# Designing a minibinder for the Holliday junction resolvase RuvC

RuvC target sequence: MISIGIDVGKSGGIAVIDSITNKSTPITTAKCPDTVKDMSKLIEWAKWDCRKTLCVIEKVHSMPKQGVKSMFTFGKNYGQWLGILTAFEVPYIEVMPKKWMQYYGAMPKDKKERKTHLKHLAQSLYPSIDVTLYTADAILMAHYCRHELNV

Starting binder sequence: NRKKQQKEQSEQLMLYMGSMSDEDYAKIDKLLDEHEDELNKKMEEFFKSRKEDDDDDDDDDDDDDDAFLAFFQYLLFYLFILLINPEQKQ

Computed backbone of the complex, before any changes:
């Protein structure tokens, strides 16, 4: 099973957990690529050998104090991911942040503390990689996909 | 049912967003810059009526999802009108 987590947006990222191959580093992570072509290459790579694949993508939602340009850029990025997933026939589940975060227990109320907490949690789960603020949420969504949603 | 139909409409909207050419995105970006103040005011008015401000609860229920998609659909329709009728710069 290949489990994919996608954190939408320019500051987001992608994580791919390969539980089939016996690699020393079973996870690949990246900040959201600059181009849709490079985004497509990551999904193509994850799906290449017809392995069973599931993706968790964060559900689109409004954010406080969001400007119209930011809202458009977020929707564009989200649509690009959905188009790619559809084109490669990768099944996906849209999950609200609250839902996948609940899997990991109680969260700090302060946004800044919460982001740091999530990064440390992702780093503890995958100590062999360098977890960044760009990739932490994607990693946790991919891990959630692998361990909670993979039925 | 209605929830399934709304999900399909939401997916179609987002797929359209992802399928536009770089040229189309550039035109839209220019329009957003030209109309940014007006559109930000419309966005604030749209979300102001839905904000109940009685708590700091970051509730992520279906209402928040629907509001995003509803305004996003309006935004695309507005931009589409401007692209078809460039003489109508309002």

All structures and outcomes here come from computation, and none has been measured.

## The target's helical face and its surroundings

Round 1 makes the binder swaps M17N, E36W and F72L. Met17 rests on the target's Phe72, Gly75 and Lys76, Glu36 on its Lys69, and the binder's own Phe72 on target Met71, Phe72 and Gly75. Would binding suffer?

Prediction: Yes, badly, so the starting sequence remains the working design. The variant has no reliable placement on the target. Polar asparagine may suit the greasy patch poorly, but no swap can be singled out.

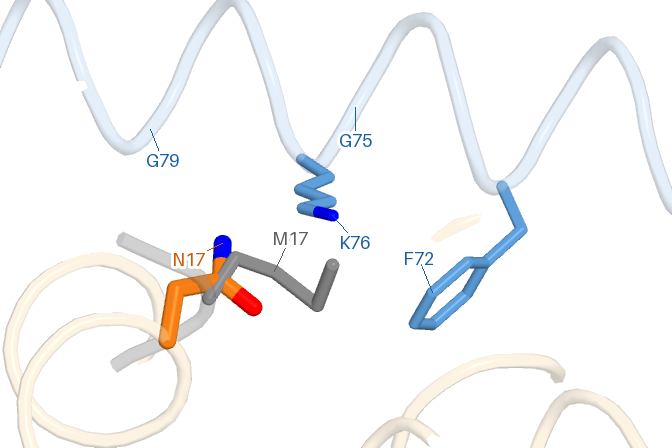
M17N, overlaid on the earlier pose, near target Phe72, Gly75 and Lys76, with the old side chain gray, the new one orange and target residues blue. Dashes in these pictures mark polar contacts in a single prediction; some don't hold up in repeat predictions, and the text doesn't count them.

Round 2 tries E11D, M14F and F72M. Binder Glu11 sits near the like-charged target Glu94, Met14 touches target Tyr78, and binder Phe72 covers target Met71, Phe72 and Gly75. What's the binding verdict?

Prediction: Favorable, with much stronger binding, and all three swaps enter the working design. Phe14 reaches target Gly75 as well as Tyr78, plausibly because glycine leaves room for a flat ring. Met72 gives up Gly75, and Asp11 remains near Glu94. Binder Lys7 and Asp29 gain salt bridges to target Glu94 and Lys69, respectively.

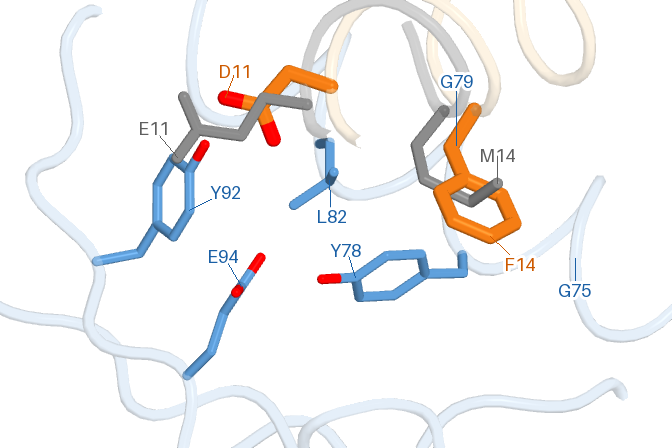
M14F and E11D near target Gly75, Tyr78 and Glu94.

Round 3 brings K7R, D33Y and F68M. Binder Lys7 pairs with target Glu94, Asp33 pairs with target Lys69, and Phe68 lies against target Val60, His61 and Met71. Is this set expected to enhance or reduce affinity?

Prediction: Expected to reduce it, so the swaps are dropped. Arg7 ends up near the target's positive Lys59, and Tyr33 finds no lasting partner. Met68 keeps the old contacts and adds target Ser62, so the disturbed charges seem the likelier cost.

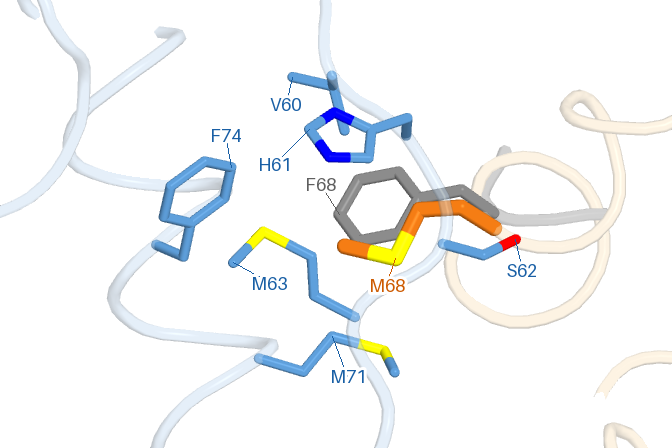
F68M beside target Val60, His61, Ser62 and Met71.

Round 4 tests D11L, D29E and M72N. Binder Asp11 is close to target Glu94, Asp29 bridges to target Lys69, and Met72 touches target Met71 and Phe72. Would these swaps hurt binding?

Prediction: Yes, and none is kept. Leu11 meets target Leu82 and Glu29 preserves its bridge, but Asn72 only grazes its neighbors and binder Lys7 loses its bridge. A small polar side chain at 72 probably covers this nonpolar surface poorly.

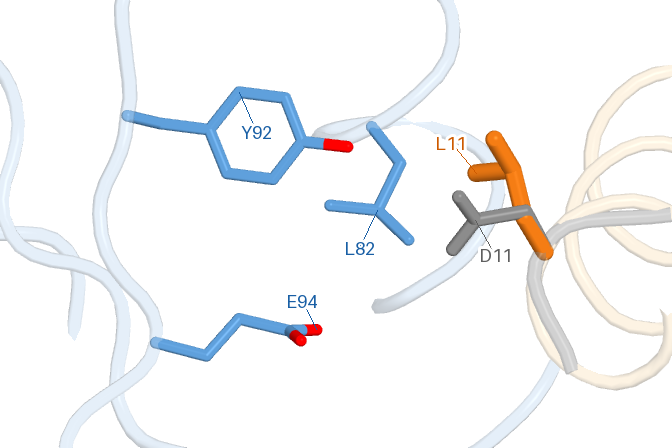
D11L near target Leu82, Tyr92 and Glu94.

Round 5 combines F14L, D22E and M72Y. Binder Phe14 lies on target Gly75 and Tyr78, Asp22 has no stable contact, and Met72 meets target Met71 and Phe72. What's the verdict on binding?

Prediction: Unfavorable, with much weaker binding, so the working design stands. Leu14 trades target Gly75 for Leu82, and Glu22 stays free. Tyr72 adds target Gly75 and a hydrogen bond to the backbone of target Phe72, while binder Leu76 and Leu79 leave that residue. Losing the ring at 14 may outweigh the new bond.

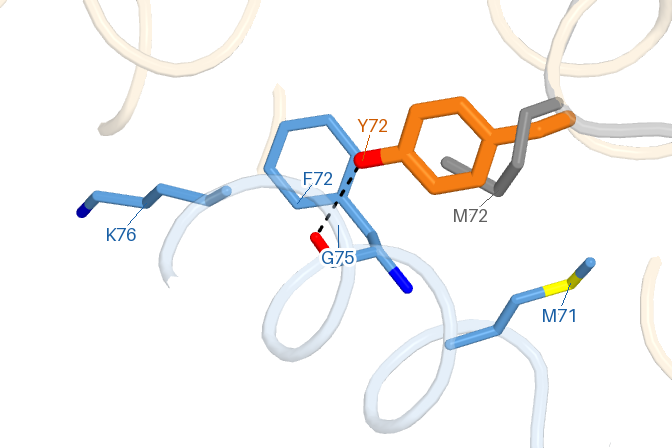
M72Y against target Met71, Phe72 and Gly75.

## Around the target's Ser62, Val68 and Phe72

Round 6 introduces L39F, F47L and F71Y. Binder Leu39 touches target Val68, Phe47 spans target Ser62 and Met71, and Phe71 meets target Val68 and Met71. Should affinity rise or fall?

Prediction: Expected to fall sharply, and the set is discarded. Phe39 and Tyr71 keep the same partners, but Leu47 loses Met71 and only brushes Ser62. Leucine may lack the reach of the ring, though crowding from the two larger residues could also matter.

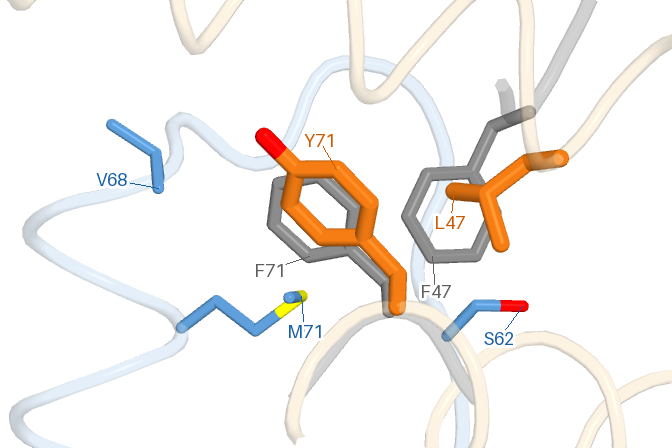
F71Y and F47L around target Ser62, Val68 and Met71.

Round 7 makes F47K, D62Q and L79G. Binder Phe47 rests on target Ser62 and Met71, Asp62 has no regular partner, and Leu79 leans on target Phe72. Would binding be worse off?

Prediction: Yes, by a wide margin, so nothing carries forward. Lys47 merely skims target Ser62 and Met63, while Gln62 and Gly79 hold no contact. Two hydrophobic supports are gone, and glycine may also loosen the binder's third helix.

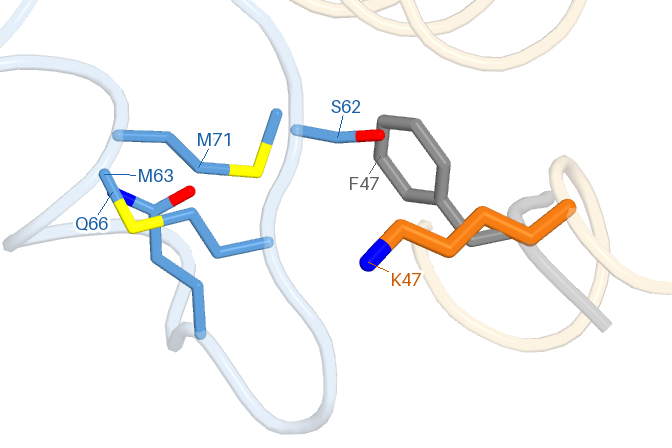
F47K near target Ser62, Met63 and Met71.

Round 8 tries M17I, Y25L and E52K. Binder Met17 and Tyr25 both touch target Phe72 and Lys76, with Met17 also reaching Gly75, and Glu52 grazes target Ser62. What's the binding verdict?

Prediction: Unfavorable, with weaker binding, and the working design is unchanged. Ile17 and Leu25 keep Phe72 and Lys76, but Ile17 misses Gly75 and Lys52 has no partner. Binder Asp29 loses its bridge, and Leu79 its packing. Methionine's long, flexible chain may fit here better than branched isoleucine.

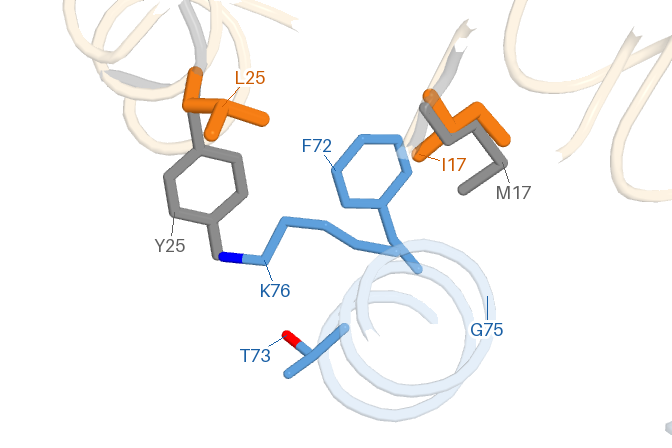
M17I and Y25L beside target Phe72, Gly75 and Lys76.

Round 9 tests L39V, N40M and F71K. All three original binder residues touch target Val68, with Asn40 also hydrogen-bonding to its backbone and Phe71 reaching target Met71. Is the set expected to enhance or reduce affinity?

Prediction: Expected to do neither, and it is not adopted. Val39 and Met40 still touch Val68, though the hydrogen bond is gone, and Lys71 keeps only Met71. New contacts, including binder Phe14 on target Val60, may compensate.

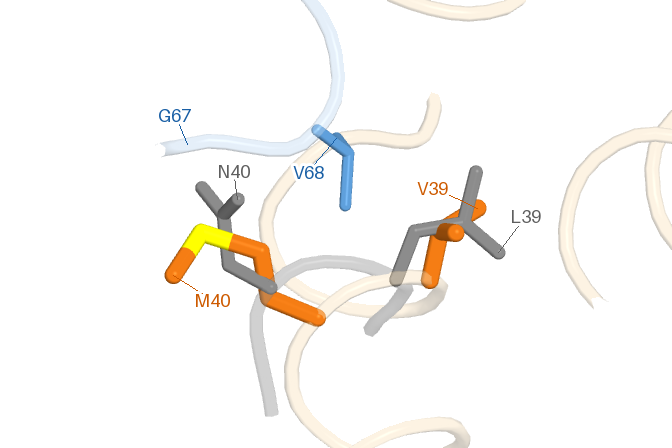
N40M and L39V beside target Gly67 and Val68.

Round 10 brings D33F, D57A and L79V. Binder Asp33 pairs with target Lys69, Asp57 brushes target Lys98, and Leu79 touches target Phe72. Would binding suffer?

Prediction: Yes, so these swaps are left behind. Phe33 hardly reaches Lys69, and Ala57 and Val79 make no lasting contact. As in round 7, shortening residue 79 uncovers part of target Phe72, a plausible cost alongside trading a charge for a bulky ring.

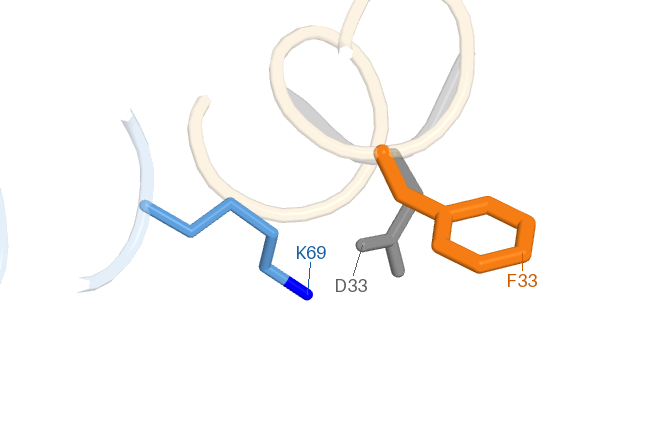
D33F next to target Lys69.

## The binder's first helix and the target's Val60 loop

Round 11 combines K7S, L15M and F68L. Binder Lys7 bridges to target Glu94, Leu15 rests on target Leu82, and Phe68 meets target Val60, His61 and Met71. What's the verdict here?

Prediction: Indifferent, with no real change in binding, so the working design stays. Ser7 gives up the bridge, Met15 keeps Leu82 and adds target Gly83, and Leu68 exchanges Met71 for target Met63. Binder Asp11 gains a hydrogen bond to target Tyr92. The Lys7 bridge seems dispensable in this setting.

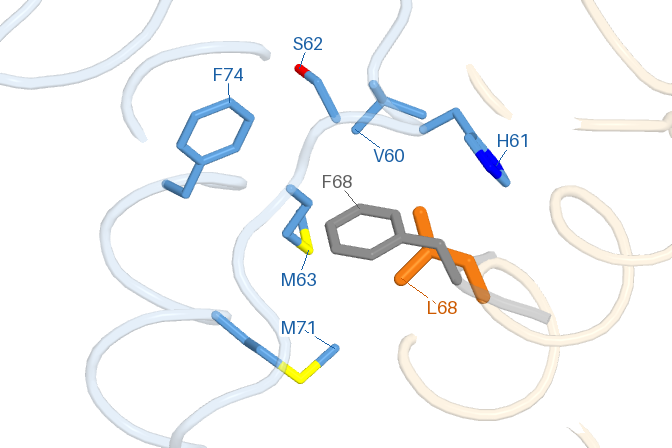
F68L among target Val60, His61, Met63 and Met71.

Round 12 introduces L15P, E52D and L76Q. Binder Leu15 touches target Leu82, Glu52 skims target Ser62, and Leu76 lies on target Phe72. Is affinity expected to go up or down?

Prediction: Expected to drop steeply, and the swaps are dropped too. The binder shifts on the target, Pro15 and Asp52 have no partners, and Gln76 scarcely meets Phe72. Binder Phe14 also leaves target Gly75. Proline cannot donate a backbone hydrogen bond and probably distorts the first helix.

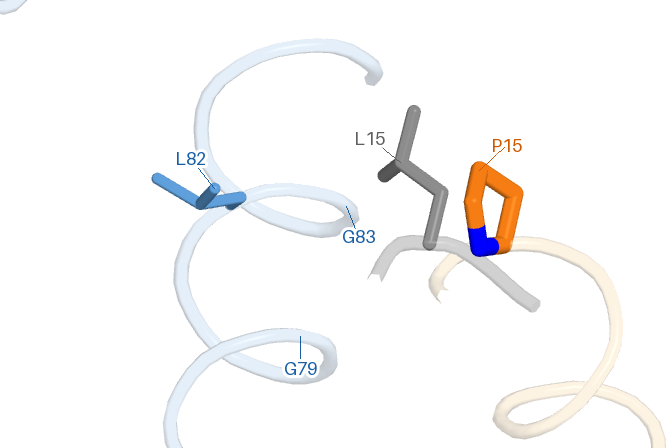
L15P near target Gly79, Leu82 and Gly83.

Round 13 makes D33G, D64S and F68A. Binder Asp33 pairs with target Lys69, Asp64 has no steady partner, and Phe68 covers target Val60, His61 and Met71. Would binding weaken?

Prediction: No, it would hold steady, and the working design is retained. Gly33 only grazes Lys69, Ser64 brushes His61, and Ala68 touches just target Met63. Binder Phe14 extends to Val60 and Met63, perhaps filling in. Since the Asp33 bridge can go, rounds 3 and 10 may reflect aromatic bulk at 33 or their other swaps.

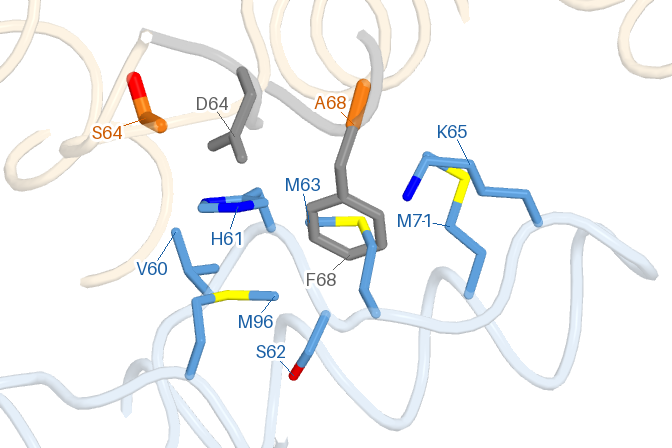
F68A and D64S near target Val60, His61 and Met63.

Round 14 tries S10L, F68L and M72Y. Binder Ser10 makes no stable contact, Phe68 meets target Val60, His61 and Met71, and Met72 touches target Met71 and Phe72. What's the binding verdict?

Prediction: Favorable, with stronger binding, and all three swaps join the working design. Leu10 stays off the target, Leu68 keeps Val60 and His61, and Tyr72 rests on Met71 and hydrogen-bonds to its backbone. Binder Phe14 gains target Val60, and Met20 gains target Phe72. Both F68L and M72Y appeared earlier without a gain, so context seems to matter: the smaller Leu68 may make room for tyrosine while Phe14 stays in place.

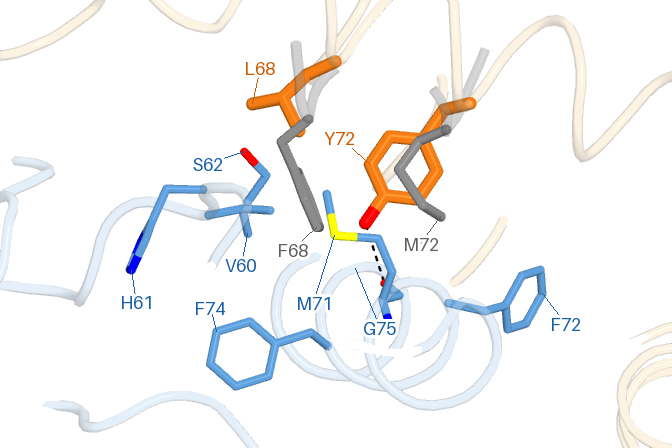
F68L and M72Y beside target Val60, His61, Met71 and Phe72.

Round 15 tests G18A, S49Q and A67I. Binder Gly18 lightly touches target Lys76, Gly79 and Gln80, while Ser49 and Ala67 have no regular partners. Are these swaps expected to enhance or reduce affinity?

Prediction: Expected to do neither, so they are not kept. Ala18 settles on Gly79 and Gln80, Gln49 and Ile67 remain free, and binder Tyr25 loses target Thr73. One added methyl group probably buries too little surface to matter.

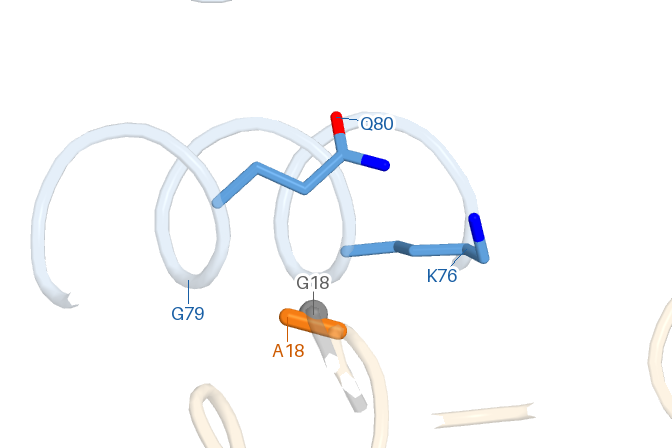
G18A near target Lys76, Gly79 and Gln80.

## What this target wants from a binder

The best design comes from round 14 and differs from the start by S10L, E11D, M14F, F68L and F72Y. It is predicted to bind much more strongly, with a confidently modelled interface.

Final binder sequence: NRKKQQKEQLDQLFLYMGSMSDEDYAKIDKLLDEHEDELNKKMEEFFKSRKEDDDDDDDDDDDDDDALLAFYQYLLFYLFILLINPEQKQ

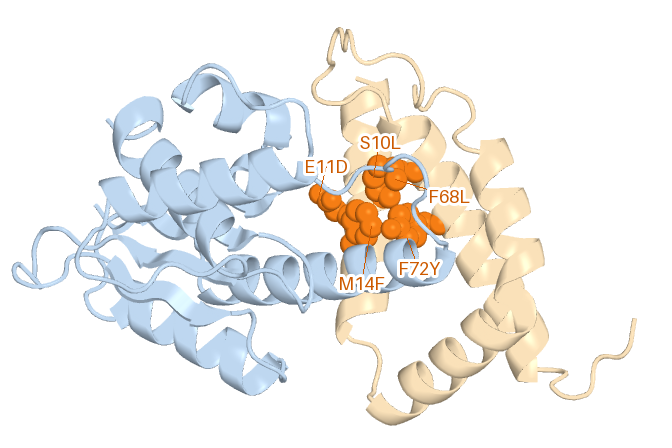
The final complex, with the target pale blue, the binder pale orange and side chains changed from the start as orange spheres.

The predictions favor broad hydrophobic cover of the target's Val68, Met71, Phe72, Gly75, Tyr78 and Leu82. On the binder, that means aromatic rings at 14 and 47, methionine at 17, leucine or methionine at 15, and leucines at 76 and 79. Position 72 does well with methionine, or with tyrosine alongside Phe14 and Leu68. Positions 40, 68 and 71 appear more forgiving.

Binder Lys7 complements target Glu94, and Asp29 and Asp33 complement target Lys69, although the bridges from 7 and 33 can each be lost without a predicted penalty. The predictions argue against proline at 15, aromatic bulk at 33, and shorter or polar replacements at 17, 47 and 79, or asparagine at 72. Because every round changes several residues, these preferences remain inferences about combinations.